# An antibody Fv against an RNA polymerase alpha domain

The target is the C-terminal domain of the RNA polymerase alpha chain from bacterium A37T11.

Target sequence: MEYTEDFLHQPFKELGFSKEFCAVTEHLGYFTLADLLKQTPEYLSTLPGFDRRLKLEYISYLQQKGVSHYLD

Starting Fv, with heavy (H:) and light (L:) chains each numbered sequentially: VH: EVQLQQSGAELVRPGALVKLSCKASGFSLTDYDVHWVKQRPEQGLEWIGWIRPDLGSTIYDPRFRGKASITADTSSNTAYLQLSSLTSEDAAVYYCATDDIEYDVAFAYWGQGTTLTVSA VL: DIQMTQSPSSLFASLGGKVTITCKASQDINNELAWFQHKPGKGPRLLIHYATTLQPGIPSRFSGSGSGRDYSFSISNLEPEDIATYYCLQEEDLFTFGGGTKLEIK

In silico complex, binder last:
């Protein structure tokens, strides 16, 4: 699915995600929110270092931007 | 000795606003997530929302959007729940809870609860 | 949204007996389920996390089991202090409490 919102295609650091979030996601090969949205949050939670805190940080950002329905 | 000390009972009028507090001791809120939970006698427990105090990031259950506002002040090691436009449906006991970060266990520690009464 | 159906809503049991409480999720929650004890005037107490793992200091007469959508919680050798309301909580997709089970002992 192609997402039209520009911020979904920007690097995490430019969006204000925590240093831990940026380090873990980029080590796993995810560089933008559009990359993460290709996976379910449940799958992301199985990946090394992507713990509950980072999962909730991710969900919180999507809710704040009004796009959390993309997780459904 | 992780402890969460909640503010005292509140009696408020319909339409008012109230701010409840949850002060942590024995650990720093910068390292812990905080949840708020509502308990009405016949309704059981309801999760209200979550805050990551170091970032200020929040998540709310859809039933509490527009009703609840969760904040934290890391300098005073205190989380807050603000409830607006109070009605009788808001009369409940409110709990704060935190995770155990070392073992990644949610809701590991709970406050004693704050009773909110809404009277005409 | 994940719905949790907890059964039964209330129980009567005898001292020394065994009770079992169930929670059914609307979808697979991958063992992301906790059990709590709640007594009036106190904050809830976490008993079990990740479906089966007892918290430190919780007696072994408390146990959890299950997988997928179907989870069970049991108390054996019931004691008077077990009078409480018990809740499950799913933690897979945000957080949803079950409706609770009020345990009374006769």
């Amino acid at each position: 699915m192609e997402y039209t919102e520009d911020f979904l295609h920007q690097p995490f650091k430019e969006l204000g995600f925590s240093k831990e979030f940026c380090a873990v996601t980029e080590h796993l090969g995810y560089f933008t929110l559009a990359d993460l949205l290709k996976q379910t949050p449940e799958y992301l939670s199985t990946l090394p270092g992507f713990d509950r805190r980072l999962k909730l940080e991710y969900i919180s950002y999507l809710q704040q931007k009004g796009v959390s329905h993309y997780l459904d | 000795e992780v402890q969460l000390q909640q503010s005292g009972a509140e009696l408020v009028r319909p339409g008012a606003l109230v701010k409840l507090s949850c002060k942590a001791s024995g650990f720093s809120l910068t390292d812990y997530d905080v949840h708020w939970v509502k308990q009405r006698p016949e309704q059981g427990l309801e999760w209200i929302g979550w805050i990551r105090p170091d970032l200020g990031s929040t998540i709310y259950d859809p039933r509490f959007r527009g009703k609840a506002s969760i904040t934290a002040d890391t300098s005073s090691n205190t989380a807050y729940l603000q409830l607006s436009s109070l009605t009788s449906e808001d009369a409940a006991v409110y709990y704060c809870a935190t995770d155990d970060i070392e073992y990644d266990v949610a809701f590991a520690y709970w406050g004693q609860g704050t009773t909110l009464t809404v009277s005409a | 949204d994940i719905q949790m159906t907890q059964s039964p809503s209330s129980l009567f049991a005898s001292l020394g007996g065994k009770v079992t409480i169930t929670c059914k999720a609307s979808q697979d929650i991958n063992n992301e389920l906790a059990w709590f004890q709640h007594k009036p005037g106190k904050g809830p107490r976490l008993l079990i996390h990740y479906a089966t793992t007892l918290q430190p200091g919780i007696p072994s007469r408390f146990s959890g089991s299950g997988s997928g959508r179907d989870y069970s919680f049991s108390i054996s050798n019931l004691e008077p202090e077990d009078i409480a309301t018990y809740y499950c909580l799913q933690e897979e997709d945000l957080f949803t409490f079950g409706g609770g089970t009020k345990l009374e002992i006769k």

All structures here are computed, and every effect on binding is a prediction rather than a measurement.

## The light-chain CDR3 loop

The first step is L:E92Y. The original glutamate lies against the target's E42, bringing negative charges together, and makes a backbone hydrogen bond to K55 (unprefixed residues always belong to the target). Predicted binding is essentially unchanged, so the starting design remains the parent, the best design so far. Tyrosine keeps these contacts without the charge clash, but L:E32 loses its salt bridge to R52, which may offset the relief.

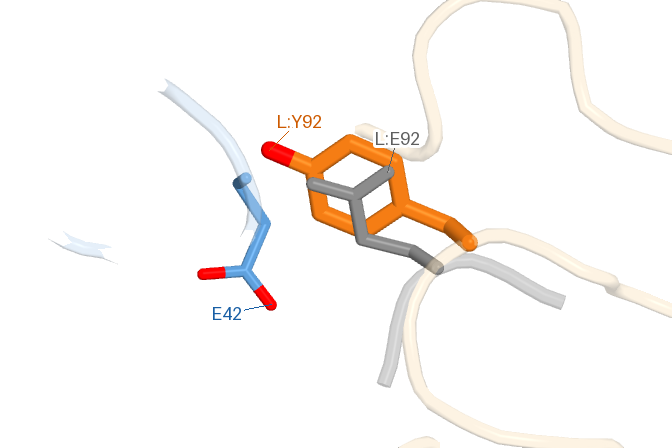
L:E92Y beside target E42, with the old side chain in gray, the new one in orange and the target in blue. Dashes in these pictures mark polar contacts in a single prediction; the text follows the consensus of the predictions, so the two can differ.

L:L94F enlarges a leucine that rests against I59. The mutation is predicted to make little difference and is not kept. The ring reaches L56 as well as I59, while H:D104 loses its salt bridge to R52 and sits near the acidic D51. A wider hydrophobic contact may be balanced by poorer electrostatics elsewhere.

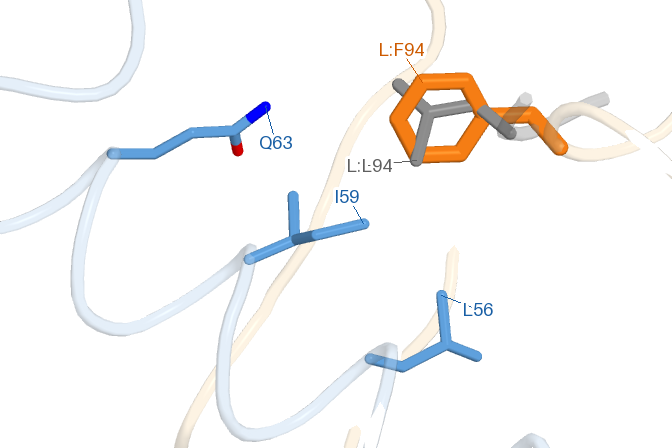
L:L94F with target L56, I59 and Q63.

L:D93L replaces an aspartate whose charge lies close to that of E42. This step is predicted to improve binding, and the variant becomes the parent. Leucine settles against P41, and a backbone hydrogen bond appears between H:Y60 and Q63. The likely benefit is twofold: a repulsion disappears, and an aliphatic side chain meets the nonpolar proline ring.

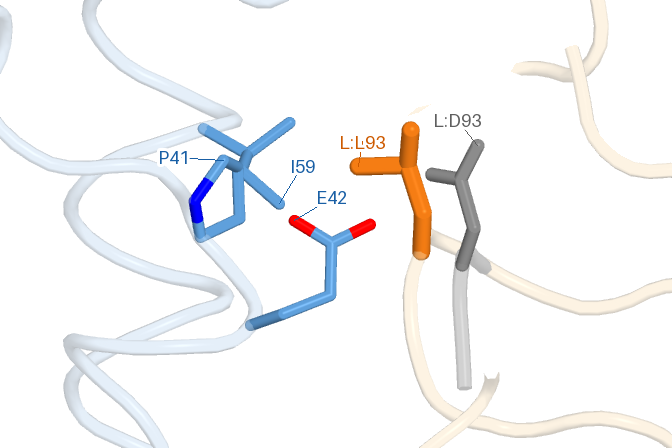
L:D93L with target P41, E42 and I59.

## Around the target's R52, R53 and L56

H:D54E + L:E91Y alters acids that form salt bridges with R53 and R52, respectively. The pair leaves predicted binding about level, and the parent stands. H:E54 makes no lasting contact, and L:Y91 lies against R52, which also loses its bridge to L:E32. In exchange, H:R52 hydrogen-bonds to the backbone of R53 and L:E92 pairs with K55. These new polar contacts may compensate for the lost ones.

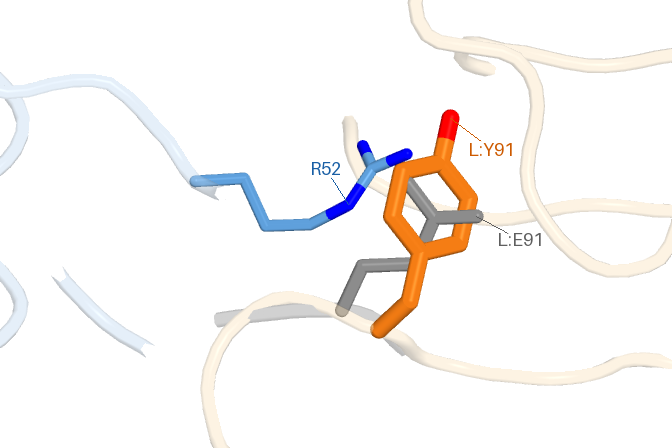
L:E91Y next to target R52.

The next step is H:R52V + L:E92Y. The binder's arginine lies along R53, despite their shared charge, and forms a salt bridge with E57; L:E92 touches E42 and K55. Together the mutations are predicted to impair binding severely and are discarded. The modelled complex is too uncertain for contacts to be read. Since L:E92Y was tolerated in the starting design, suspicion falls on the loss of the arginine, though this step does not isolate it.

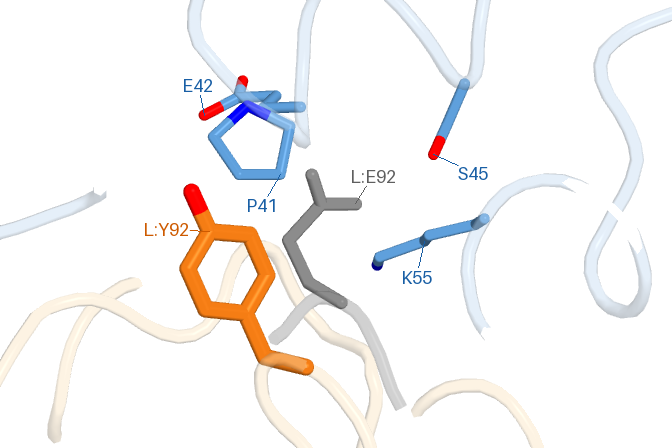
L:E92Y with target P41, E42, S45 and K55.

H:W50F shrinks a CDR-H2 tryptophan that leans on L56. The predicted result is a severe impairment of binding, and tryptophan stays. No reliable arrangement of the complex emerges, so the cause is uncertain. Phenylalanine is also aromatic, but it may lack the breadth of the indole needed to cover L56 or support neighbouring loops.

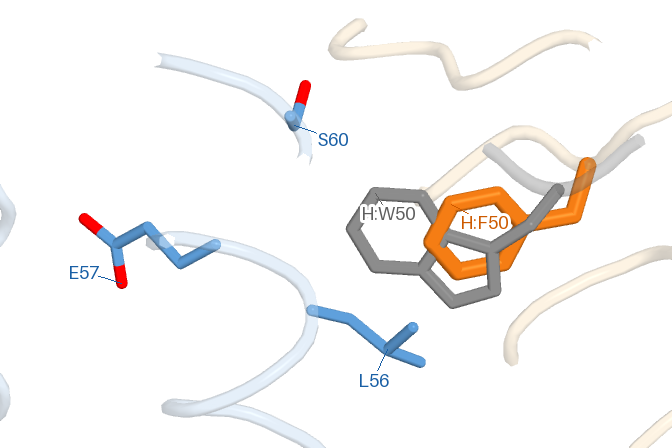
H:W50F with target L56, E57 and S60.

In CDR-H3, H:A106K lengthens an alanine that touches the target's R52. It is predicted to impair binding and is dropped. Lysine still contacts the arginine but places a positive charge beside it, and the salt bridges from L:E32 and L:E91 to R52 disappear. A long cation probably both repels and crowds R52 in its acidic surroundings.

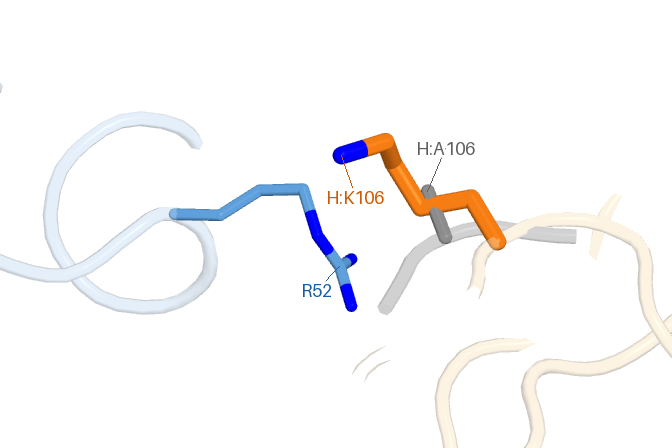
H:A106K beside target R52.

L:E32I + L:E91D changes those same glutamates, each paired with R52 in the parent. Binding is predicted to stay much the same, and neither mutation is retained. Isoleucine has no persistent contact, and the shorter acid only grazes K55. However, H:D99 now forms a salt bridge with R52, L:L93 reaches E42, and the clash between L:E92 and E42 eases. R52 seems able to switch acidic partners at little cost.

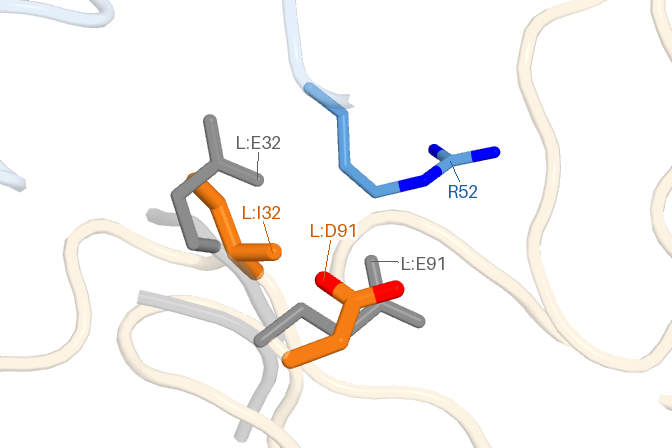
L:E91D + L:E32I near target R52.

L:E91W puts a large aromatic group in place of the glutamate that pairs with R52. Predicted binding hardly moves, so the parent is unchanged. Tryptophan lies against the arginine, and H:D99 again supplies a salt bridge as L:E32 loses its own. With tyrosine, aspartate and tryptophan all accommodated, L:91 appears not to need a charge while other acids are nearby.

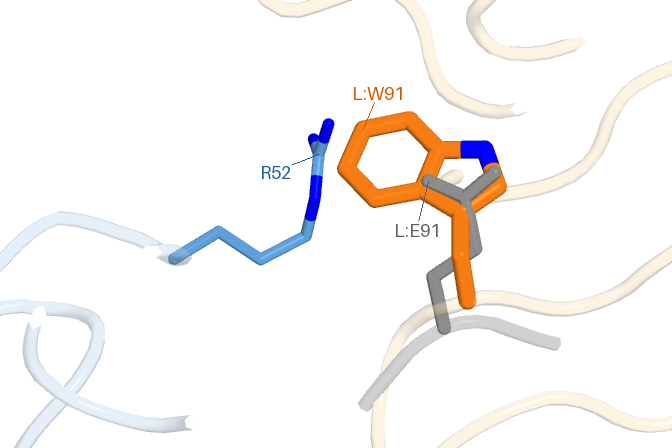
L:E91W next to target R52.

H:R52G removes the side chain that lies along R53 and pairs with E57. The step is predicted to impair binding and is rejected. Glycine offers no stable contact, and the losses spread: H:D33 and H:D54 release R53, and H:L55 leaves E57. The arginine probably organizes this patch in addition to pairing with E57, a reading consistent with the earlier valine variant.

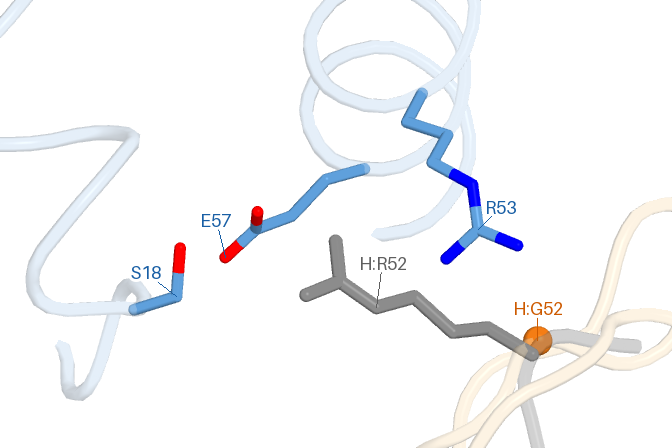
H:R52G with target S18, R53 and E57.

H:Y32G strips the ring from a CDR-H1 tyrosine that only brushes R53. Here the mutation is predicted to improve binding, and it is carried forward. Glycine's contact with R53 is just as marginal; elsewhere, L:E92 gains a salt bridge to K55 and H:D33 loses its bridge to R53. These contacts do not readily explain the gain, though a smaller, more flexible residue might let the loop settle differently.

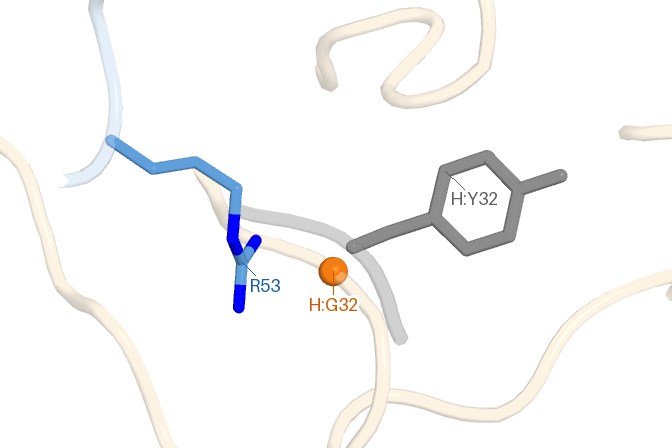
H:Y32G near target R53.

## The light chain opposite P41, E42 and I59

L:L94F returns on the new parent, where the leucine still rests on I59. Once more no appreciable change in binding is predicted, and leucine stays. Phenylalanine keeps the I59 contact, and the neighbouring L:L93 reaches L71. Either hydrophobic side chain seems adequate here, with no reward for extra bulk.

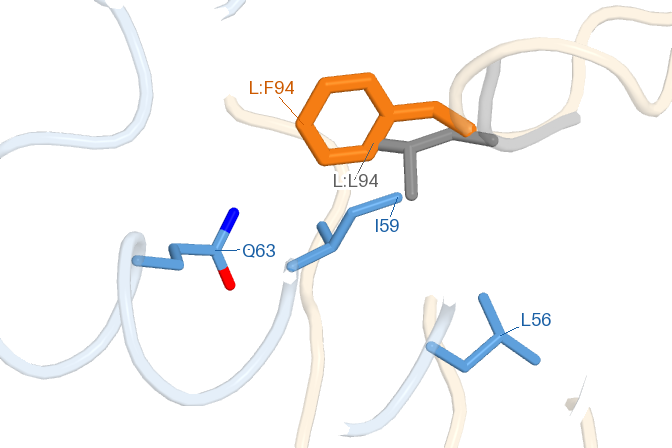
L:L94F with target L56, I59 and Q63.

L:D28R + L:E92Q replaces acids flanking E42. L:D28, in CDR-L1, sits near its negative charge, while L:E92 lies against it, hydrogen-bonds to its backbone, and holds K55 through a salt bridge and a backbone hydrogen bond. The combination is predicted to improve binding and becomes the parent.

L:R28 now forms a salt bridge with E42. L:Q92 keeps the E42 contact and the backbone bond to K55, and hydrogen-bonds to S45 and the backbone of P41. Nearby, L:N30 meets E42 and L:E32 exchanges R52 for S45, while H:D104 lies closer against R52. Turning repulsion at E42 into attraction is a plausible reason for the gain, but neither mutation can be credited separately.

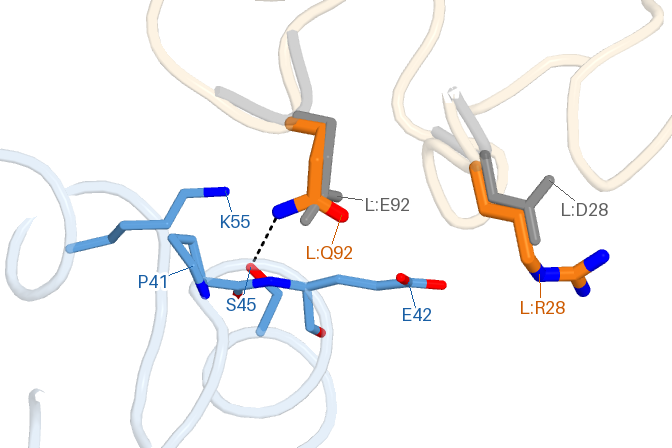
L:E92Q + L:D28R with target P41, E42, S45 and K55.

## Contacts along the target's R52–L56 stretch

L:F95W enlarges a CDR-L3 phenylalanine that sits against L56. The larger ring is predicted to impair binding and is not adopted. It still touches L56, but H:D104 and H:A106 no longer nestle against R52, and L:R28 loses its bridge to E42. Although L:E32 and L:E91 gain polar contacts with R52, the pattern suggests that a residue of different shape shifts the fit of both chains.

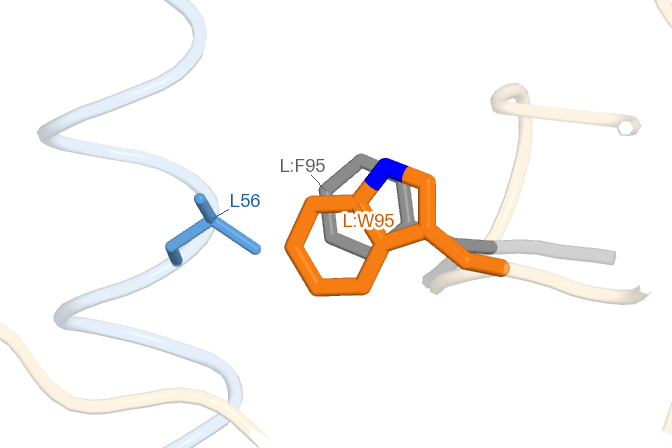
L:F95W against target L56.

H:D33Y replaces a CDR-H1 aspartate that, in this parent, forms a salt bridge with R52. Binding is predicted to be greatly impaired, so the aspartate remains. Tyrosine lies against R53, H:I101 loses its contact with that residue, and L:D1 gains a backbone hydrogen bond to D72. Unlike L:91, this position apparently needs an acid, a small side chain, or both.

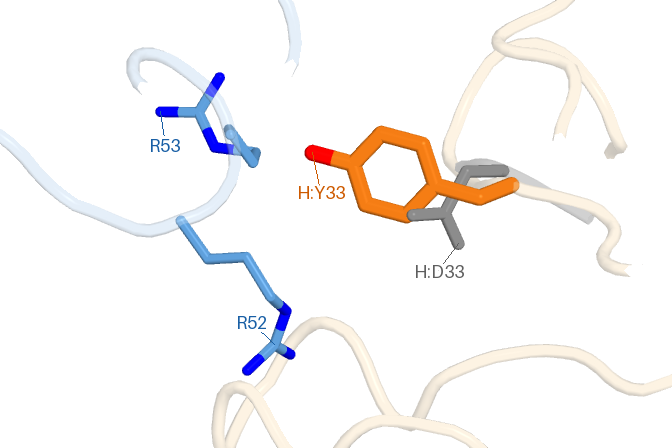
H:D33Y with target R52 and R53.

H:V105I + L:Q92L changes a valine that scarcely reaches R52 and the glutamine that contacts P41, E42, S45 and K55. The predicted effect is negligible, and the parent is retained. H:I105 makes no consistent contact. L:L92 rests on P41 and E42 and keeps the backbone bond to K55. L:N30 takes over hydrogen bonding to S45 and L:E91 gains a backbone bond to K55, while L:E32 releases both residues and L:L93 leaves P41. The glutamine's side-chain hydrogen bonds thus seem replaceable.

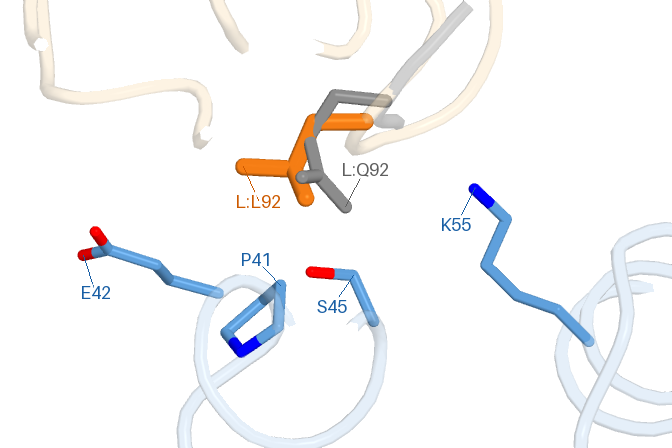
L:Q92L with target P41, E42, S45 and K55.

L:F95R puts a charged side chain in place of the phenyl ring that meets L56. This mutation is predicted to impair binding and is set aside. Arginine keeps the L56 contact but brings its charge near R52, and H:D104 approaches D51. L:Q92 loses its hydrogen bonds to P41 and S45, though it still touches P41, and L:L94 leaves I59. Taken with the tryptophan result, this suggests that the site favors both the shape and the neutrality of phenylalanine.

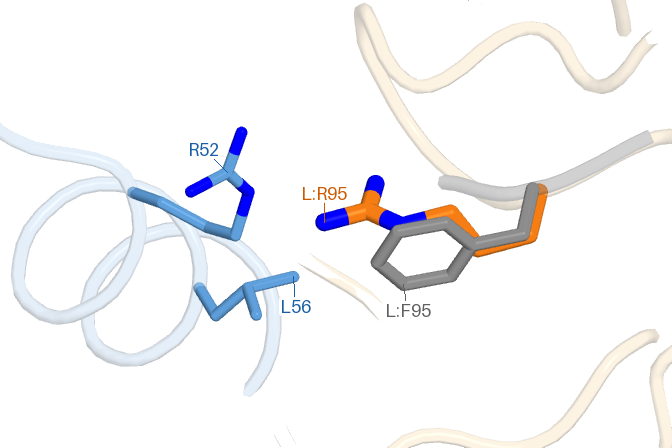
L:F95R with target R52 and L56.

## What the target asks of a binder

The best design carries H:Y32G + L:D28R + L:E92Q + L:D93L. It is predicted to bind far better than the starting Fv, and its interface is modelled with confidence.

Final sequence: VH: EVQLQQSGAELVRPGALVKLSCKASGFSLTDGDVHWVKQRPEQGLEWIGWIRPDLGSTIYDPRFRGKASITADTSSNTAYLQLSSLTSEDAAVYYCATDDIEYDVAFAYWGQGTTLTVSA VL: DIQMTQSPSSLFASLGGKVTITCKASQRINNELAWFQHKPGKGPRLLIHYATTLQPGIPSRFSGSGSGRDYSFSISNLEPEDIATYYCLQEQLLFTFGGGTKLEIK

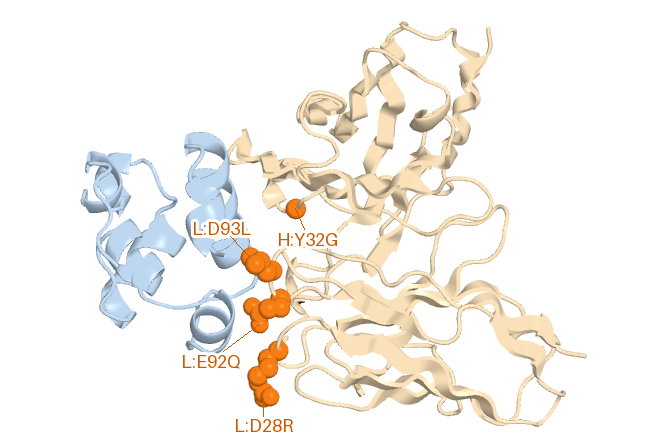
The final complex, with the target in pale blue, the binder in pale orange and side chains that differ from the start as orange spheres.

The predictions favor a closely fitted hydrophobic cover for L56 and I59. Tryptophan at H:50 and phenylalanine at L:95 meet L56, and even exchanging one of these aromatics for the other is unfavorable. H:I59 supports them, and L:94 accepts leucine or phenylalanine. Backbone hydrogen bonds from H:T58 to S60 and from H:Y60 to Q63 border this patch.

The target's R52 is best served by acids, here H:D33, H:D99 and H:D104, with the small H:A106 alongside. Some acidic partners, such as L:E91, are dispensable, but the aspartate at H:33 is strongly preferred over tyrosine. The binder's own arginine at H:52 is favored for lying along R53 and pairing with E57. At H:32, glycine outperforms tyrosine for reasons that remain unclear.

Around P41 and E42, the predictions favor shedding negative charge: leucine at L:93, and arginine at L:28 together with a neutral residue at L:92. The changes they discourage are new positive charge beside the target's R52, truncation of H:R52, a bulky ring at H:33, and reshaping of the aromatic contacts with L56.